The awkward thing about this site is that it is two surfaces in one. Part of it is strongly basic, with lysines and arginines that call for acidic partners, while right beside them sit aromatic and aliphatic side chains that want greasy, well-shaped cover. A binder has to serve both without burying a charge or a polar group that has no partner. The target is a BRCT domain-containing protein from Agaricales (the gilled-mushroom order), and the binder is an antibody Fv with a heavy and a light variable domain. Everything below, structures and binding outcomes alike, was computed from models and not measured at the bench.

Target: MYLHFGGYKCTPEQIHALFKARGVELVEGWYTVLANRYLSKENLKARLRSYDYEGHHCFLIVTHKTTTDDSIPSRRGVSFEENDHARSIKAEMGLQDVEFVTTAVYV

Starting design, the first baseline: VH: QVQLQESGPGLVKPSETLSLTCTVSGGSILALGSHLGWIRQPPGKGLEWIGSIDYRRYTSYNPSLKSRVTISVDTSKNQFSLKMNSMTAADTAVYYCARGQEVDLFDDSKVSVPPFRYWGQGTLVTVSS VL: QSALTQPPSVSGAPGQRVAISCTGSSANVGGDFAVHWYQQLPRTAPKLLIYGVKRRPSGVPDRFSGSQSGTSASLVITGLQPEDEADYFCQSGDVELYMRVFGTGTKVTVL

The two are predicted to dock like this:
Amino acid sequence: MYLHFGGYKCTPEQIHALFKARGVELVEGWYTVLANRYLSKENLKARLRSYDYEGHHCFLIVTHKTTTDDSIPSRRGVSFEENDHARSIKAEMGLQDVEFVTTAVYV
Amino acid sequence: QVQLQESGPGLVKPSETLSLTCTVSGGSILALGSHLGWIRQPPGKGLEWIGSIDYRRYTSYNPSLKSRVTISVDTSKNQFSLKMNSMTAADTAVYYCARGQEVDLFDDSKVSVPPFRYWGQGTLVTVSS
Amino acid sequence: QSALTQPPSVSGAPGQRVAISCTGSSANVGGDFAVHWYQQLPRTAPKLLIYGVKRRPSGVPDRFSGSQSGTSASLVITGLQPEDEADYFCQSGDVELYMRVFGTGTKVTVL
Repeated sequence: MYLHFGGYKCTPEQIHALFKARGVELVEGWYTVLANRYLSKENLKARLRSYDYEGHHCFLIVTHKTTTDDSIPSRRGVSFEENDHARSIKAEMGLQDVEFVTTAVYV
Repeated sequence: QVQLQESGPGLVKPSETLSLTCTVSGGSILALGSHLGWIRQPPGKGLEWIGSIDYRRYTSYNPSLKSRVTISVDTSKNQFSLKMNSMTAADTAVYYCARGQEVDLFDDSKVSVPPFRYWGQGTLVTVSS
Repeated sequence: QSALTQPPSVSGAPGQRVAISCTGSSANVGGDFAVHWYQQLPRTAPKLLIYGVKRRPSGVPDRFSGSQSGTSASLVITGLQPEDEADYFCQSGDVELYMRVFGTGTKVTVL
């Protein structure tokens, strides 16, 4: 089973700054927990998850998720585009200079 | 298959330092989203989280133990370690190493610390003269 | 605050339903932290039983279910079997202490 995610790729530094500007001090080792607590309290339909980009530890602000069975190859079977929902999150979170990407993980 | 194995002394004298090592097979200890923990259980009692280290090498510790605990990693041996200073009889317990992964709660209103999916068998450490 | 509250023991006959409560505070269970549950069979390491409130890892029977509301979570075992006799521990994160907090543990006895 493959999980497919679409969202905004951010460095740890970008994530720290983004949430600090919103009054949330992220503690090292607790980034995804604290970020997701804020996103849930604000009723934003986005979640932070860990992301590896070309060997670099990053984060993804996920706006799209779907699953596929093993009959669909992981990274080539699903691509998300920036839709109205993603653009709403982008505007709310201030992600104007942040790349939107699609990724997949096998589970 | 991910497997964990604790190693170290079963007997420690009062005031000395405990050193335990956990060897992980079947997966990298610093894989994306992974969290490595030490948990102890005094005989006949409950579980106590000692501390954890994540894939970015950031540590968190139980505040009641923080002043005497250090967790570290050795990626070349795929191992992580617990060092606990100033041992007393109250520290006699089974010590477990464990590994967890970030979980996706995207559709939920809740957040989570990573659950510990994989556990070592545990090693009894007795603090005695 | 250093442990979530669980009853020390619960019991039931084979085939019955038992429930285990796990009560915390607004810093942990009541602070939107999903509770995890571990089963510890006699003289063995704990095993992840339920995570994220209600999700079962592969291989865990559907007679195990979880729920959570307010500052409390519950593990329910239906169709109780002799092999369910074990200790059960809940776990949550805590945002005031930045730690992982286990429950006090519940021994399930199958009569």

Residues are numbered sequentially along each chain, not by an antibody scheme. In the starting model, heavy Asp104 paired with the target's Lys65, heavy Phe106 covered the target's Ala46, Arg47, Val62 and Lys65, and the light chain lay over the target's Val27, Trp30, Val33, Leu34 and Arg37.

### Heavy E102N

Glu102 sits in CDR-H3. In the baseline it hydrogen-bonded to the target's Ser50, through both that residue's side chain and its backbone. The edit swapped it for the shorter, neutral Asn.

In silico, E102N should lower affinity for the target, and by a wide margin. The baseline stayed as it was. Asn102 made no lasting contact with the target, and heavy Leu32 and Tyr55 lost their hold on Ser50 too. The likely reason is that Asn was too short, and lacked the carboxylate, to replace what Glu did.

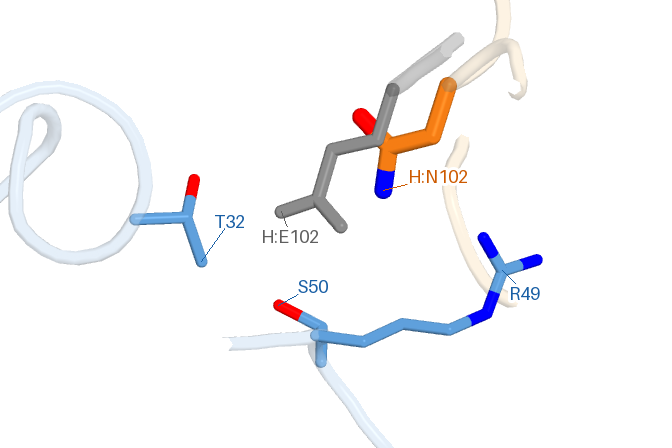
Heavy E102N, with the old side chain in gray, the new one in orange and the target's Thr32, Arg49 and Ser50 in blue. The close-ups each come from a single predicted structure, whose polar contacts are dashed; the text follows the consensus of the predictions, so the two can differ.

### Heavy R56M

Arg56, in CDR-H2, lay against the target's Pro12 and formed a salt bridge with the target's Glu28. The edit put in Met, which is flexible, nonpolar and uncharged.

Honestly, the R56M mutant looks like a wash in the predictions, so the baseline was kept. Met56 gave up Glu28 and settled against the target's His57 and Phe59. My inference is that new nonpolar contact made up for the lost charge pair.

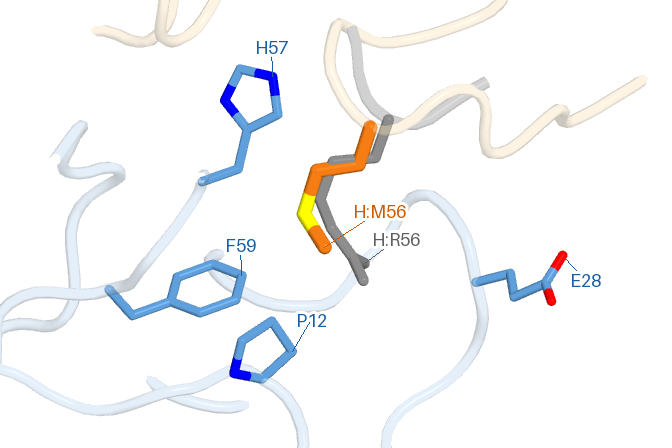
Heavy R56M, drawn with the target's Pro12, Glu28, His57 and Phe59.

### Heavy E102H

This variant returned to Glu102 and its hydrogen bonds to the target's Ser50, this time replacing it with His, a ring that can still hydrogen-bond but has no carboxylate.

E102H is predicted to weaken binding, again by a large amount, and the baseline was retained. His102 found no stable partner on the target, and the whole binding pose shifted. Heavy Leu32 and Tyr55 both came away from Ser50. As with Asn, the probable problem is that the carboxylate was gone and the new side chain did not recover its contacts.

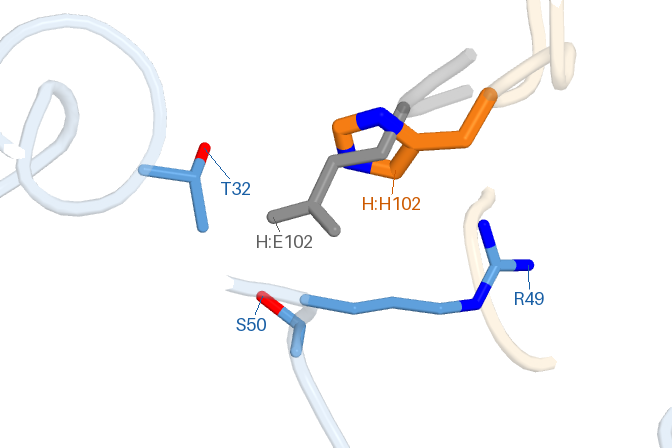
Heavy E102H, drawn with the target's Thr32, Arg49 and Ser50.

### Heavy S109N

Ser109 is also in CDR-H3. Its backbone, not its side chain, hydrogen-bonded to the target's Ser40. The edit introduced Asn, with a longer side chain ending in an amide.

Predicted engagement of the target by the S109N variant intensified, a plain gain, and this design became the new baseline. Asn109 now hydrogen-bonded to the target's Arg47, and heavy Asp107 picked up a salt bridge with the target's Lys65. Some contacts went the other way, including a light Gly31 backbone hydrogen bond to Arg37. A longer polar side chain beside Arg47 plausibly helped, though the rearrangement around it muddies the cause.

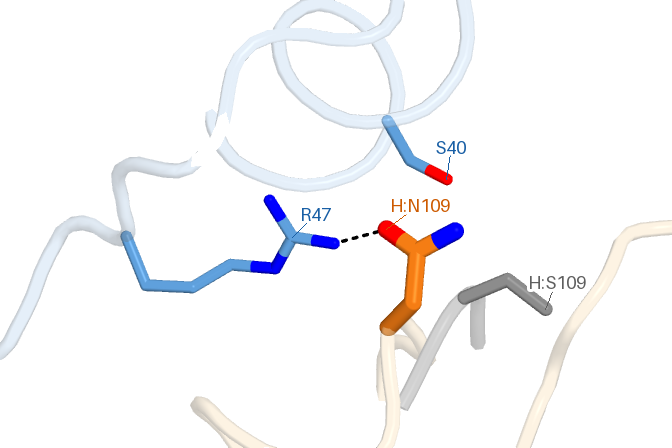
Heavy S109N, drawn with the target's Ser40 and Arg47.

### Heavy Y58W

Tyr58, in CDR-H2, rested against the target's Glu28. The edit replaced it with Trp, a larger aromatic.

The Y58W mutant should bind the target more avidly than the previous baseline, going by the models; the gain was plain, and the edit was carried forward. Trp58 kept Glu28 and also covered the target's Gly29, Tyr31 and Phe59. Heavy Tyr55 lost its hydrogen bond to Ser50 along the way. The wider nonpolar surface of Trp probably suits this partly aromatic patch.

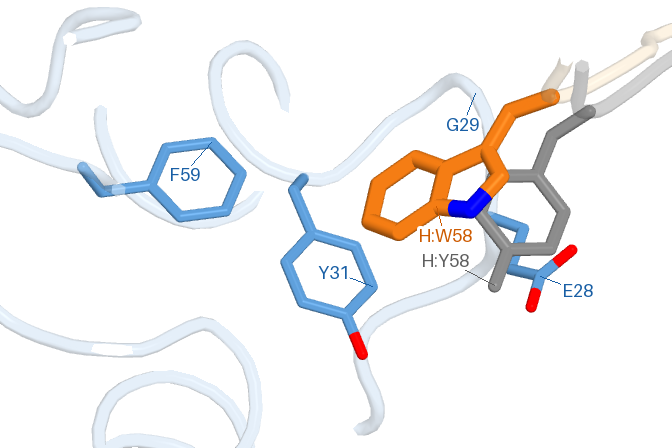
Heavy Y58W, drawn with the target's Glu28, Gly29, Tyr31 and Phe59.

### Heavy N109R

In the updated baseline, Asn109 hydrogen-bonded to the target's Ser40. The edit exchanged it for Arg, which is longer and positively charged.

With N109R, the binder is expected to bind just as tightly, so the baseline did not change. Arg109 only skimmed the target's Ser40, Asn43, Lys45 and Arg47. Its positive charge had little to gain beside Lys45 and Arg47, but its length may have let it avoid a serious clash of charges. The result also suggests that a firm hydrogen bond from residue 109 isn't essential.

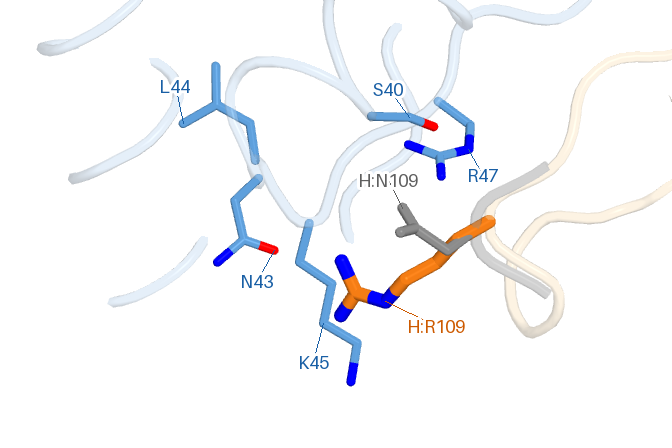
Heavy N109R, drawn with the target's Ser40, Asn43, Leu44, Lys45 and Arg47.

### Heavy S112F

Ser112, near the end of CDR-H3, was at the fringe of the interface, with only marginal contact to the target's Val33. The edit installed Phe, much larger and fully nonpolar.

In silico, S112F should lower affinity for the target, a plain loss, and the baseline stood. Phe112 still made only marginal contact with Val33. Elsewhere, heavy Asp104 left the target's Leu3 and heavy Asp107 lost its salt bridge with Lys65. Perhaps the added bulk disturbed the loop without earning any contact of its own.

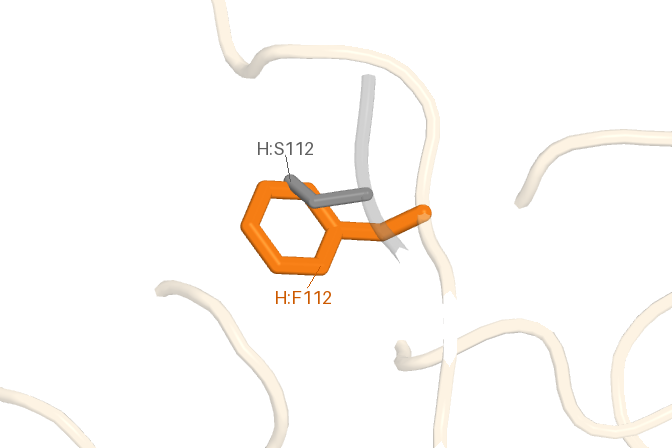
Heavy S112F, where no target residue is close enough to be drawn.

### Heavy R56M/W58Y

This variant carried a pair of edits in CDR-H2. In the baseline, Arg56 lay against the target's His57 and Phe59, while Trp58 covered the target's Glu28, Gly29, Tyr31 and Phe59. Met replaced the first, and Tyr returned at the second.

Honestly, the R56M/W58Y mutant looks like a step backward by prediction, and a plain one. The baseline was kept. Met56 touched Pro12 and Phe59, while Tyr58 was left with Glu28 alone. The loss of Trp's broad aromatic contact is the likelier culprit, since R56M on its own had been neutral in the earlier background, but the pair can't settle that.

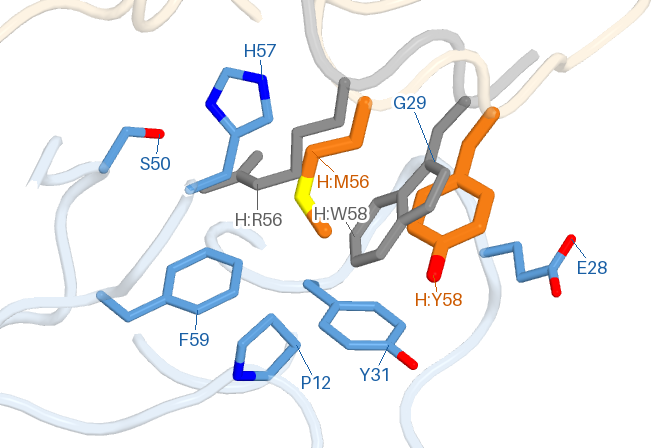
Heavy R56M/W58Y, drawn with the target's Pro12, Glu28, Gly29, Tyr31, Ser50, His57 and Phe59.

### Heavy L32Y

Leu32, the CDR-H1 contact, nestled against the target's Ser50, Tyr51 and Asp52. The edit changed it to Tyr, which is bulkier and carries a hydroxyl.

L32Y is predicted to weaken binding, by a large amount, so the baseline held. Tyr32 hydrogen-bonded to the backbone of Ser50 but otherwise moved over to the target's Val105 and Val107. Heavy Tyr55 lost His57, and heavy Arg56 lost Phe59. The larger ring probably did not fit where Leu had been, and one new hydrogen bond was poor compensation.

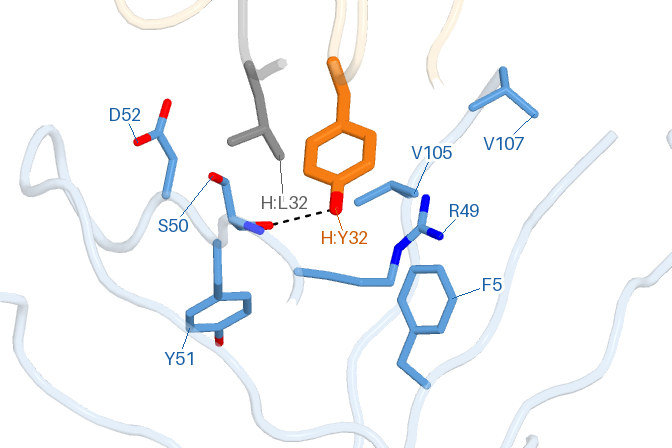
Heavy L32Y, drawn with the target's Phe5, Arg49, Ser50, Tyr51, Asp52, Val105 and Val107.

### Light G31P/Y98L

Both edits were in the light chain. Gly31, in CDR-L1, was only loosely near the target's Arg37; it became Pro. Tyr98, in CDR-L3, covered the target's Val27, Trp30 and Leu34; it became Leu.

Predicted engagement of the target by the G31P/Y98L variant intensified, a plain gain, and both edits joined the baseline. Pro31 had no lasting contact, and Leu98 kept Val27 and Trp30 but not Leu34. On the heavy chain, the backbones of Asn109 and Lys110 gained hydrogen bonds to Arg47, and Val111 reached Val33. The local contacts don't explain the gain, and neither edit was tested alone, so the credit can't be divided.

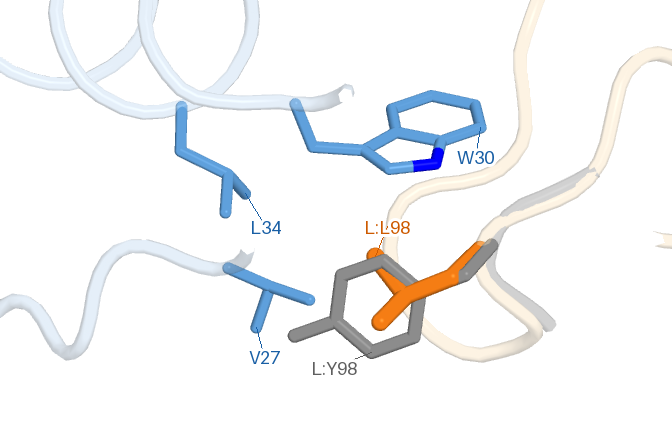
Light Y98L, drawn with the target's Val27, Trp30 and Leu34.

### Heavy V111T

Val111, in CDR-H3, covered the target's Val33, Asn36 and Arg37. The edit brought in Thr, similar in size but with a hydroxyl.

The V111T mutant should bind the target just as the baseline does, according to the models, and the baseline was unchanged. Thr111 stayed against Asn36 and Arg37 and hydrogen-bonded to the backbone of Val33. Trading nonpolar contact for a polar one at nearly constant size probably came out even.

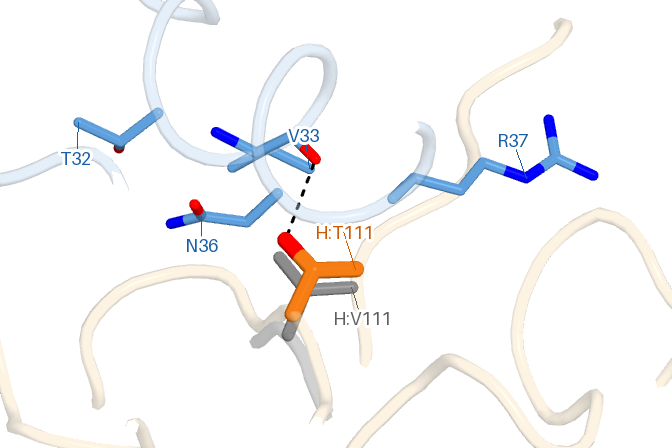
Heavy V111T, drawn with the target's Thr32, Val33, Asn36 and Arg37.

### Heavy Y55H

Tyr55, in CDR-H2, lay against the target's Ser50 and His57 and hydrogen-bonded to Asp52. The edit substituted His, a smaller and more polar ring.

With Y55H, the binder is expected to bind just as tightly, and the baseline carried on. His55 kept only the contact with the target's His57. An aromatic ring there may be enough, with the rest of Tyr's contacts adding little.

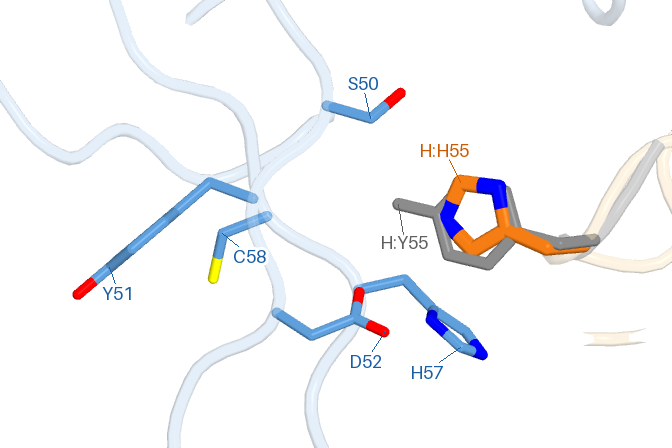
Heavy Y55H, drawn with the target's Ser50, Tyr51, Asp52, His57 and Cys58.

### Heavy F106Y

Phe106, in CDR-H3, was buried among the target's Lys45, Ala46, Arg47, Val62, Thr63 and Lys65. The edit added a hydroxyl by making it Tyr.

In silico, F106Y should not alter affinity for the target, so the baseline remained. Tyr106 kept all of those neighbors, its side chain hydrogen-bonded to the backbone of Thr63, and its own backbone hydrogen-bonded to Lys45. The cost of burying a polar hydroxyl may have cancelled the new bond.

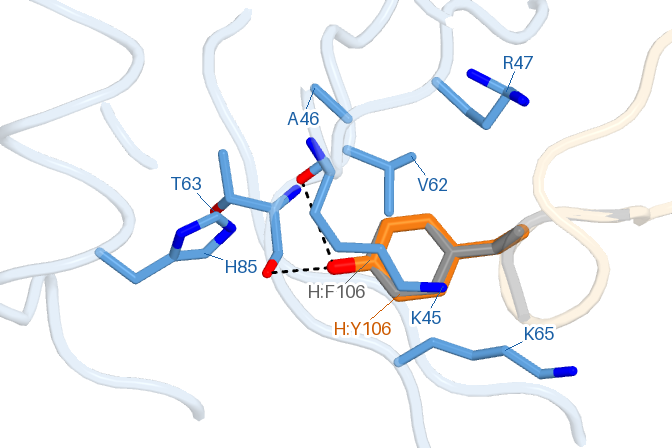
Heavy F106Y, drawn with the target's Lys45, Ala46, Arg47, Val62, Thr63, Lys65 and His85.

### Heavy Y55F

Here Tyr55, with the same contacts to the target's Ser50, His57 and Asp52, became Phe, which keeps the ring and drops only the hydroxyl.

Honestly, the Y55F mutant looks like a wash in the models too, and the baseline was not replaced. Phe55 stayed on Ser50 and His57 and lost the hydrogen bond to Asp52. That bond was evidently worth little in the predictions, which fits the His result.

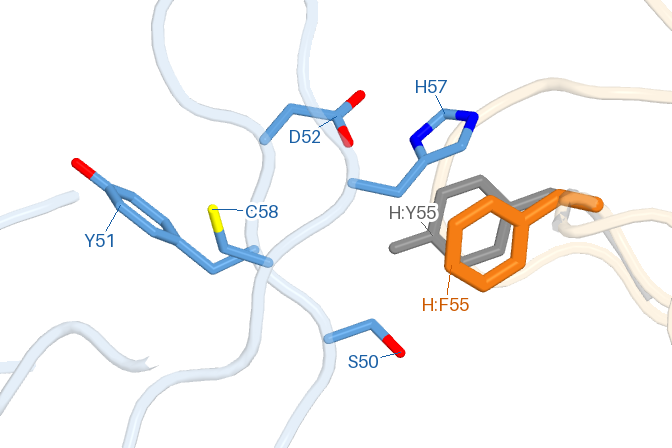
Heavy Y55F, drawn with the target's Ser50, Tyr51, Asp52, His57 and Cys58.

### Where it ended up

The best design overall was the G31P/Y98L variant, which also carried heavy S109N and Y58W. It was predicted to bind far better than the starting design.

Final design: VH: QVQLQESGPGLVKPSETLSLTCTVSGGSILALGSHLGWIRQPPGKGLEWIGSIDYRRWTSYNPSLKSRVTISVDTSKNQFSLKMNSMTAADTAVYYCARGQEVDLFDDNKVSVPPFRYWGQGTLVTVSS VL: QSALTQPPSVSGAPGQRVAISCTGSSANVGPDFAVHWYQQLPRTAPKLLIYGVKRRPSGVPDRFSGSQSGTSASLVITGLQPEDEADYFCQSGDVELLMRVFGTGTKVTVL

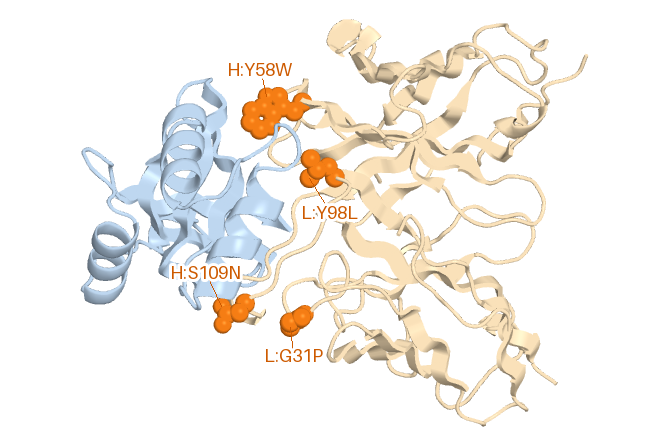
The whole final complex, with the target in pale blue, the binder in pale orange, and the side chains that differ from the start as orange spheres.

### What this target wants from a binder

The predictions favor a heavy-chain anchor on the target's Ser50. Keep Glu at heavy 102, since neither Asn nor His held that spot, and keep a compact nonpolar Leu at heavy 32, where Tyr was costly.

At heavy 58, favor a broad aromatic: Trp beat Tyr over Glu28, Gly29, Tyr31 and Phe59. Heavy 106 wants a large aromatic, with Phe and Tyr predicted equal. Heavy 55 accepted Tyr, Phe or His, and heavy 111 accepted Val or Thr, so those positions offer freedom for other goals.

Heavy 109 favored Asn over Ser, with Arg as good as Asn. Heavy 56 tolerated Met in the one background where it was tested alone. Heavy 112 is best left small; Phe added bulk without contact.

For the basic patch, the final model has heavy Asp104 and Asp107 paired with Lys65, and light Asp32 with Arg37 and Lys41. Acidic side chains make sense there, though none of these was varied. On the light chain, Pro31 and Leu98 are favored only as a pair.

Above all, avoid giving up the Glu102 contact with Ser50, and don't count on a new hydrogen bond to pay for lost shape, as L32Y showed in the models.